Mutating a nanobody against an NlpE C-terminal OB domain-containing protein

The target is an NlpE C-terminal OB domain-containing protein from Flavobacteriaceae.

Target sequence: MKKIVTLLLFIAFVSCKTDQGKPFTGGFVYYADAAVFQVGNAIHGVVLNDKVTEIANQAKAFQKEPTDMVQVEVLGELIPKGANEEGWPYKLKINKVISVTALAQNKNDVIKLGK

Starting nanobody, numbered sequentially rather than by an antibody scheme: EVQLVESGGGLVQPGGSLRLSCAASGRISRIVAMAWYRQAPGKGRELVAGIFFLGATNYADSVKGRFTISRDNAKNTLYLQMNSLRPEDTAVYYCVAATSFRYPNNPFSPRAYDYWGQGTLVTVSS

In silico complex, binder last:
């Protein structure tokens, strides 16, 4: 009885968070009026909304260059691109921003091919 | 300003291999993506393989499992290892780079890339 009630309370809290979509953690950059989100080797477009602006403003504290990615944790959903739409196969619609931090690894220099 | 110089093209028999190189030089800036494009006679330019953002790679379906993109950051050089070559791989291959993403959500458009090499011809023929 007591364990069942406690378990139901934990399930209820998790259910409330899932109403805003799934958790995503990865690299994010907003640049030139577009945004991308990278999880491992997968790259997604990002639906532009007020959450993107929120992240972009917070990201400035961690960026040395405008193209630096930051680490972001969000709740959202992946939406396939339209059949006739160009671009990454999926777009992330961000419903909630959980955190914006510096990348855990110093990987922003990896895409810098010149010196 | 960035300059890109391709090498390694040539004539090869079907089933053969080539390795393309692209040396980046000049006044160095932050590069956010590098890729190989190709243009076959009478066709539009198409993305072959790319390295994007935090090192993510992407390949055209027609070359998956046969081609491998890689880089050597110490030499500022991008590579394309092309194995199991076929006549339909015949094209001019271009090394490309973006220092700003004009179309970050569509790097498959040739217009997304600021810098283009002169191209190297790959001919796959008996």
């Amino acid at each position: 009885m007591k364990k069942i009630v406690t378990l139901l309370l934990f399930i209820a809290f998790v259910s409330c968070k899932t109403d805003q979509g799934k958790p995503f953690t990865g690299g994010f950059v907003y640049y030139a009026d577009a945004a991308v989100f990278q999880v491992g080797n997968a790259i997604h477009g990002v639906v532009l909304n007020d959450k993107v602006t929120e992240i972009a403003n917070q990201a400035k504290a961690f960026q040395k260059e405008p193209t630096d990615m930051v680490q972001v944790e969000v709740l959202g959903e992946l939406i396939p691109k339209g059949a006739n739409e160009e671009g990454w196969p999926y777009k992330l619609k961000i419903n909630k921003v959980i955190s914006v931090t510096a990348l855990a690894q110093n990987k922003n220099d990896v895409i810098k091919l010149g010196k | 300003e960035v300059q890109l110089v391709e090498s390694g093209g040539g004539l090869v028999q079907p089933g053969g291999s080539l390795r393309l190189s692209c040396a980046a030089s000049g006044r160095i800036s932050r590069i956010v993506a590098m890729a190989w494009y190709r243009q076959a006679p009478g066709k539009g330019r198409e993305l072959v393989a790319g390295i994007f953002f935090l090192g993510a790679t992407n390949y055209a379906d027609s070359v998956k499992g046969r081609f491998t993109i890689s880089r050597d950051n110490a030499k500022n050089t991008l590579y394309l290892q092309m194995n199991s070559l076929r006549p339909e791989d015949t094209a001019v291959y271009y090394c490309v780079a973006a220092t700003s993403f004009r179309y970050p959500n569509n790097p498959f458009s040739p217009r997304a890339y600021d810098y283009w090499g002169q191209g190297t011809l790959v001919t796959v023929s008996s």

Binding has not been measured, and every structure and outcome described here is a computed prediction.

1. Introduce glycine in place of Phe52, in the binder's CDR2, and what you get is a steep decline in predicted binding. The phenyl ring lies against target Ile43 and Trp88, and without it the binder cannot be placed with confidence. Glycine probably leaves these two hydrophobic side chains uncovered. The starting design remains the running best.

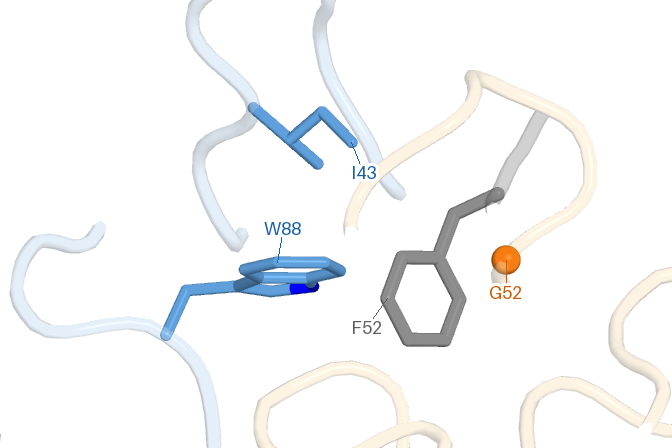
Glycine in place of binder Phe52, with the old side chain in gray, the new residue in orange, and target Ile43 and Trp88 in blue. Only one of the repeated predictions is pictured each time, with dashes for its possible hydrogen bonds; the text follows the consensus of the predictions, so the two can differ.

2. What tyrosine in place of Ile31 produces, in CDR1, is much weaker predicted binding. The isoleucine makes an aliphatic contact with target Leu113, whereas the mutant has no reliable bound arrangement. A longer aromatic side chain with a polar tip may not fit here, and isoleucine stays.

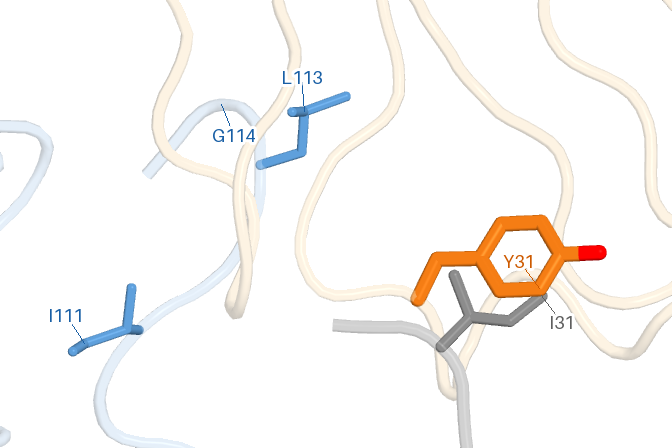
Tyrosine in place of binder Ile31, near target Ile111, Leu113 and Gly114.

3. Flag on methionine in place of Phe52: a large predicted loss of affinity. Although methionine is hydrophobic, it yields no convincing complex. Taken with the glycine mutant, this suggests that target Ile43 and Trp88 need the broad, rigid face of a ring, so phenylalanine is retained.

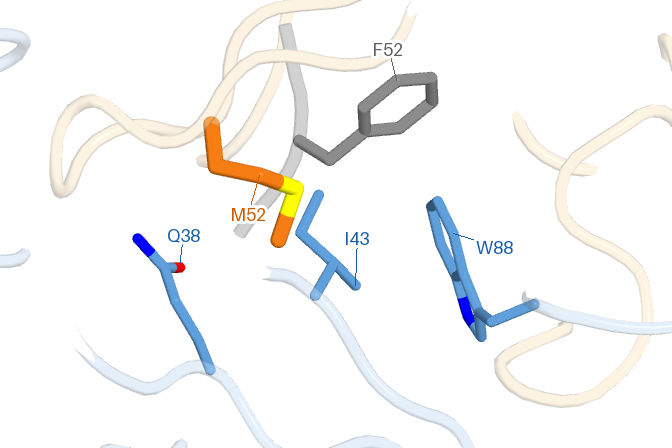
Methionine in place of binder Phe52, beside target Gln38, Ile43 and Trp88.

4. Put serine in place of Phe108, in CDR3, and predicted binding declines. The phenylalanine covers target Gly87 and Trp88, while the small, polar serine finds no lasting partner. The binder also shifts, parting its Arg30 from target Asp68 and its Ile31 from target Leu113. The ring, which is kept, may help to orient the whole binder.

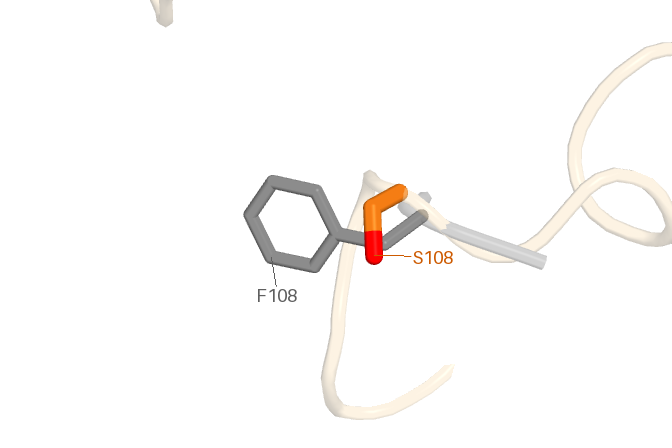
Serine in place of binder Phe108, with the old binder laid onto the new pose.

5. What asparagine in place of Arg30 and aspartate in place of Asn106 produce together is weaker predicted binding. In CDR1, Arg30 forms a salt bridge with target Asp68 and a hydrogen bond to the backbone of target Asn108; the shorter, neutral asparagine keeps neither. In CDR3, Asn106 hydrogen-bonds to target Glu86, whereas aspartate sets one negative charge beside another. Both mutations seem ill suited to these acidic loops, but their effects cannot be separated, and neither is kept.

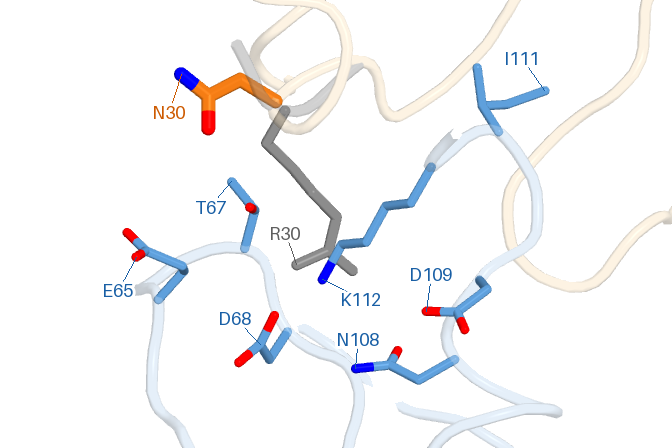
Asparagine in place of binder Arg30, with target residues including Asp68, Asn108 and Asp109.

6. Flag on tryptophan in place of Phe53, in CDR2: a predicted gain in affinity. The indole keeps the contacts with target Val36, Ile43 and Met69 and extends to Val29, and a backbone hydrogen bond forms with target Gln38. Fuller coverage of this hydrophobic patch may explain the gain, although binder Ser29 also acquires a backbone hydrogen bond with target Leu113. This mutant becomes the running best.

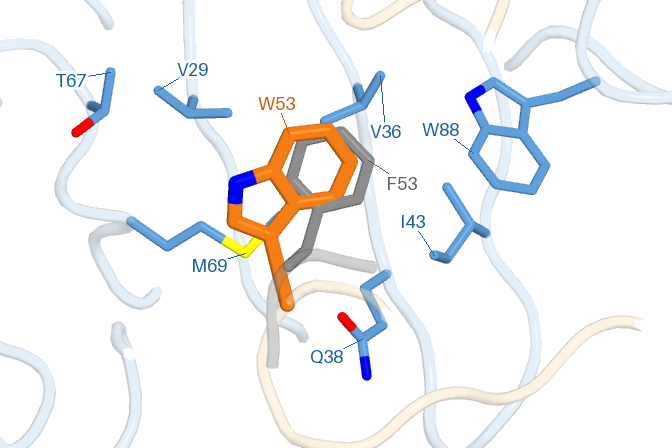
Tryptophan in place of binder Phe53, among target Val29, Val36, Gln38, Ile43 and Met69.

7. Introduce serine in place of Trp53 and the result is a sharp fall in modelled binding. Serine still touches target Met69 and hydrogen-bonds to the backbone of target Asn108, but it gives up target Val29, Val36 and Ile43. The polar bond is apparently poor compensation for so much nonpolar packing. Trp53 is carried forward.

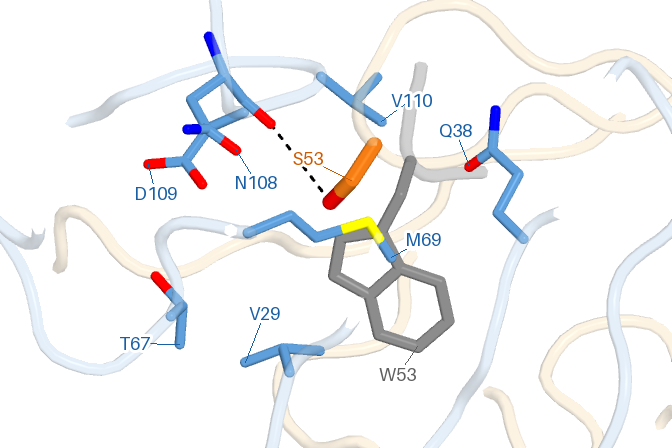
Serine in place of binder Trp53, near target Val29, Gln38, Met69 and Asn108.

8. What tryptophan in place of Leu54 produces is weaker computed binding. This CDR2 leucine sits against target Gln38, Met69, Leu103 and Lys107. Tryptophan retains Met69, reaches target Val36 and hydrogen-bonds to Gln38, but leaves the other two. Meanwhile, binder Arg30 moves its salt bridge from target Asp68 to Glu65. The larger ring seems to unsettle the surrounding fit, and leucine stays.

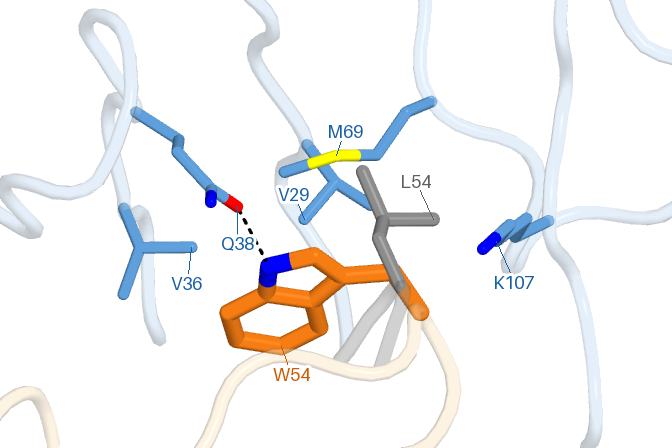
Tryptophan in place of binder Leu54, near target Val36, Gln38, Met69 and Lys107, with the old binder laid onto the new pose.

9. Flag on threonine in place of Ala56: affinity is expected to drop heavily. The methyl group of this CDR2 alanine nestles among target Gln38, Asn41 and Ile43. No dependable complex emerges with threonine, plausibly because the space cannot take a branched side chain. The mutation is discarded.

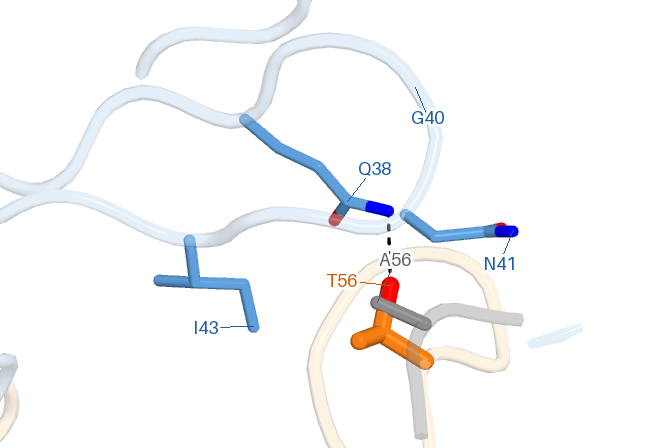
Threonine in place of binder Ala56, beside target Gln38, Gly40, Asn41 and Ile43.

10. Introduce leucine in place of Phe108 and what you get is a decline in predicted binding. Where the ring rests on target Gly87 and Trp88, leucine only grazes Gly87. As with serine, the salt bridge between binder Arg30 and target Asp68 disappears. Hydrophobicity alone seems insufficient at this position, and the flat ring is retained.

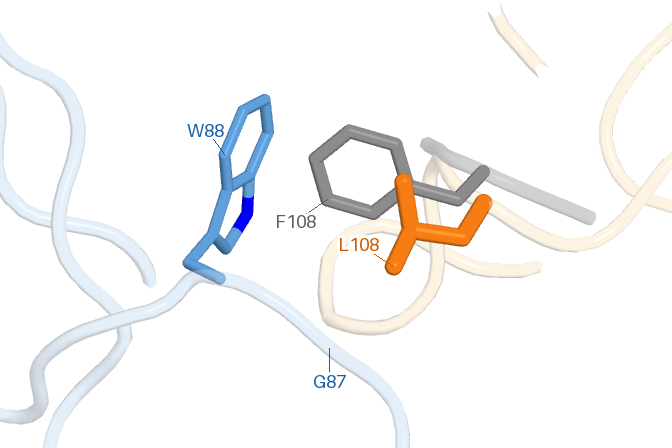
Leucine in place of binder Phe108, next to target Gly87 and Trp88.

11. What glutamate in place of Ala33 produces is far weaker modelled binding. This CDR1 alanine only brushes target Val110, yet the mutant cannot be positioned reliably. So light a contact explains little, though a long, charged side chain may be hard to bury here. The running best is unchanged.

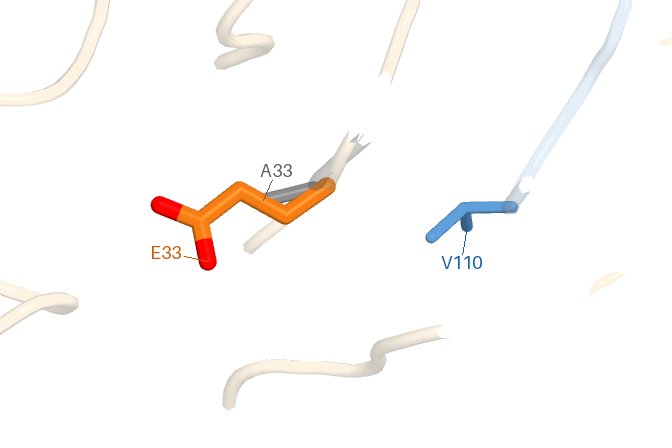
Glutamate in place of binder Ala33, near target Val110, with the mutant laid onto the earlier design's pose.

12. Flag on phenylalanine in place of Pro107, in CDR3: a large computed loss of affinity. Both residues lie against target Trp88, so that contact does not account for the result. Neighboring binder Asn106 loses its hydrogen bond to target Glu86, which suggests that proline's constrained backbone holds the loop in a useful shape. Proline stays.

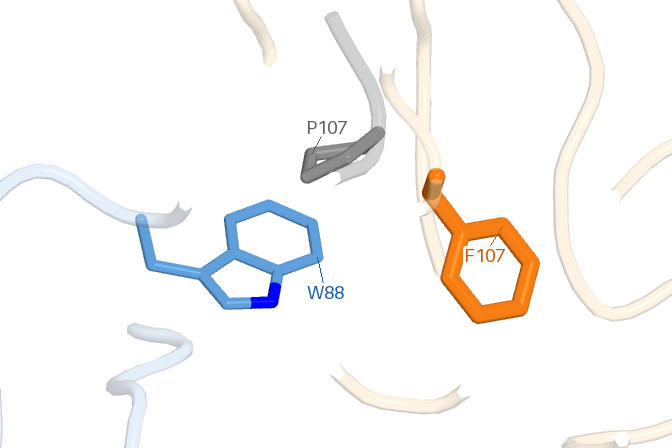
Phenylalanine in place of binder Pro107, beside target Trp88.

13. Put lysine in place of Pro104, also in CDR3, and predicted binding falls steeply. Proline contacts target Ala34 and makes a backbone hydrogen bond to target Trp88. Lysine loses both and leans on target Glu86 without forming a salt bridge, while binder Arg30 loses its bridges to target Asp68 and Asp109. A change in loop shape may be responsible, and the mutation is set aside.

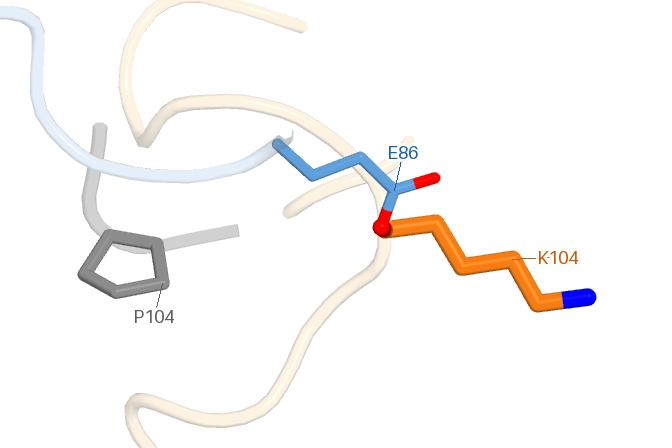
Lysine in place of binder Pro104, near target Glu86, with the old binder laid onto the new pose.

14. What phenylalanine in place of Ile51 produces, in CDR2, is tighter predicted binding. Both side chains meet target Val110, which the larger ring may fit more snugly. The effect could also be indirect: binder Pro104 gains contacts with target Tyr31 and Ala32, although CDR1 gives up backbone hydrogen bonds with target Val110 and Leu113. The running best now carries Phe51 and Trp53.

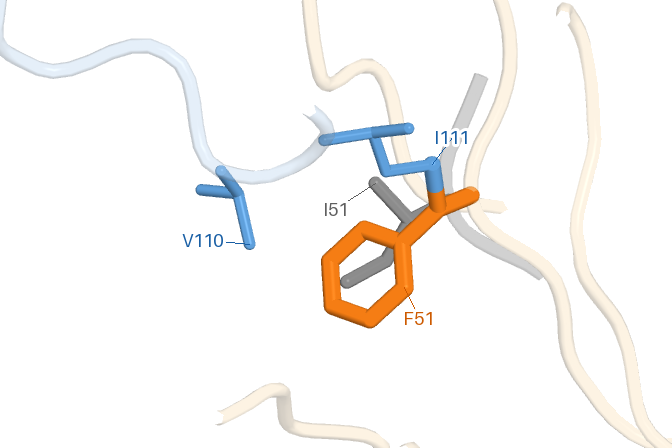
Phenylalanine in place of binder Ile51, beside target Val110 and Ile111.

15. Flag on phenylalanine in place of Trp53 together with asparagine in place of Ser100: a predicted gain in affinity. The restored phenylalanine holds target Val36, Ile43 and Met69 but releases Val29 and Tyr31. In CDR3, asparagine only skims target Tyr31 and Thr67, as serine does, so the local contacts do not explain the gain. Elsewhere, binder Ser29 regains its backbone bond with target Leu113, and binder Arg30 hydrogen-bonds to target Thr67. Neither mutation can be credited alone, and both enter the running best.

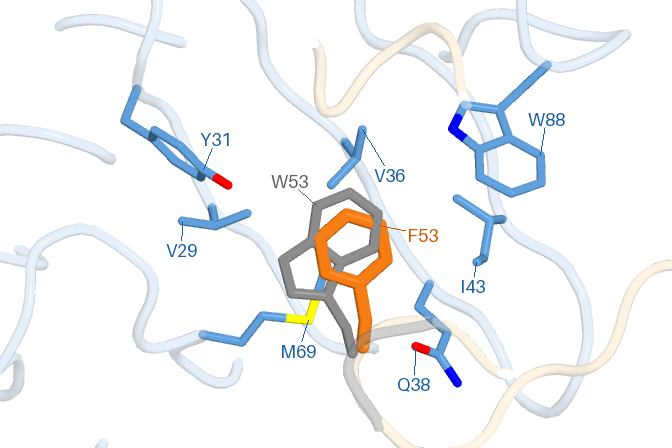
Phenylalanine in place of binder Trp53, among target Val29, Tyr31, Val36, Ile43 and Met69.

16. Introduce methionine in place of Asn58 and serine in place of Asn105, and what you get is a decline in modelled binding. Position 58, in CDR2, still touches target Trp88, and position 105, in CDR3, keeps its backbone hydrogen bond with that residue. However, serine loses the contact with target Ala34, and binder Phe101 and Pro104 disengage from target Tyr31. CDR3 may sit less closely, through either mutation or both, and neither is kept.

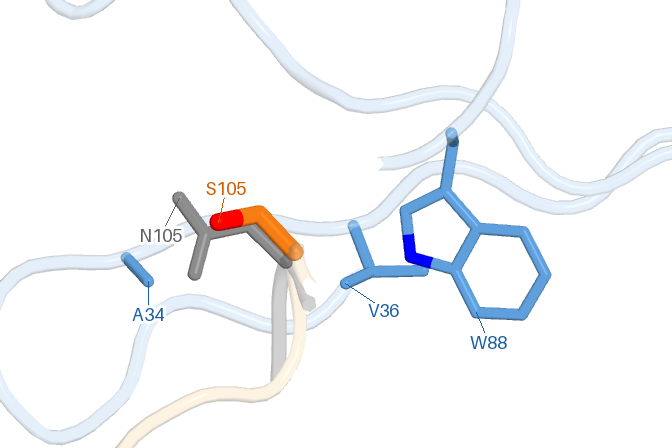
Serine in place of binder Asn105, near target Ala34, Val36 and Trp88.

17. What phenylalanine in place of Ile31 and asparagine in place of Leu54 produce is much weaker predicted binding. In the running best, Ile31 pairs its backbone with target Val110 and Ile111 and rests against Ile111 and Leu113, while binder Leu54 contacts target Gln38, Met69 and Leu103. The mutant gives no trustworthy complex. Crowding at 31, lost hydrophobic contact at 54, or both could be the cause, and the pair is discarded.

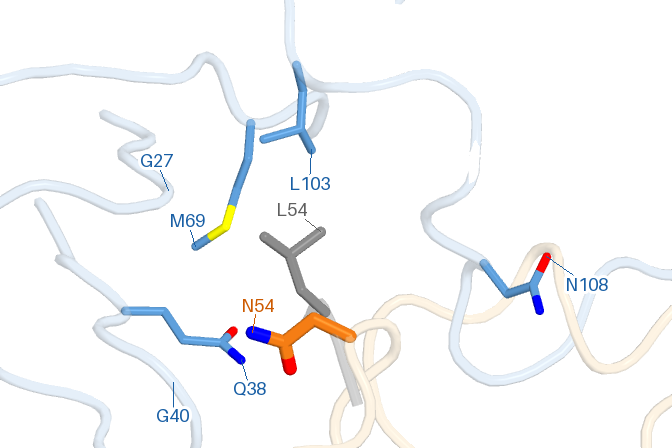
Asparagine in place of binder Leu54, near target Gln38, Met69 and Leu103, with the mutant laid onto the earlier design's pose.

The best design overall is mutant 15, which has a confidently modelled interface and is predicted to bind far better than the starting nanobody. With position 53 back to phenylalanine, it differs only by phenylalanine in place of Ile51 and asparagine in place of Ser100.

Final sequence: EVQLVESGGGLVQPGGSLRLSCAASGRISRIVAMAWYRQAPGKGRELVAGFFFLGATNYADSVKGRFTISRDNAKNTLYLQMNSLRPEDTAVYYCVAATNFRYPNNPFSPRAYDYWGQGTLVTVSS

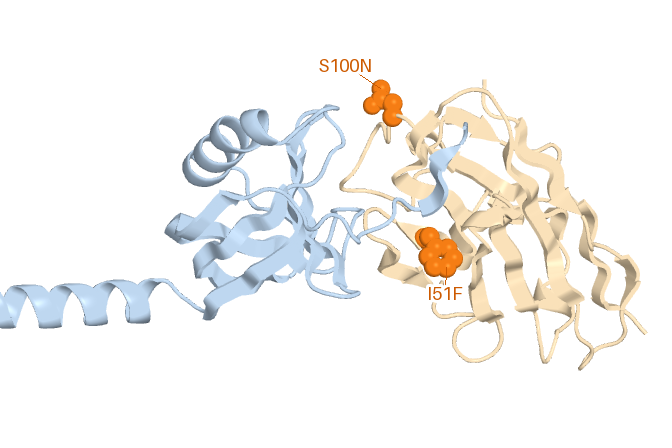
The final complex, with the target in pale blue, the binder in pale orange, and binder Phe51 and Asn100 as orange spheres.

The predictions favor a binder that covers the target's hydrophobic strands with CDR2. That means phenylalanine at 51 against target Val110, phenylalanine at 52 against target Ile43 and Trp88, and an aromatic ring at 53 over target Val36, Ile43 and Met69, where both phenylalanine and tryptophan appear in improved designs. Leucine suits position 54, and a small alanine suits 56.

On either side, the favored binder uses Ile31 to pair with the target strand at Val110 and Ile111, and Arg30 to meet target Asp68 and Asp109. Its CDR3 holds the target loop from Glu86 to Trp88 with prolines at 104 and 107, the backbone of 105, a neutral amide at 106 and a phenyl ring at 108. Asn100 is compatible with this arrangement, though its own contribution is unresolved.

The predictions disfavor removing the rings at binder positions 52, 53 and 108, replacing either proline, and adding bulk at 31, 33, 54 or 56. On the less direct evidence of a double mutant, they also disfavor making the binder more negative where it faces the target's acidic loops.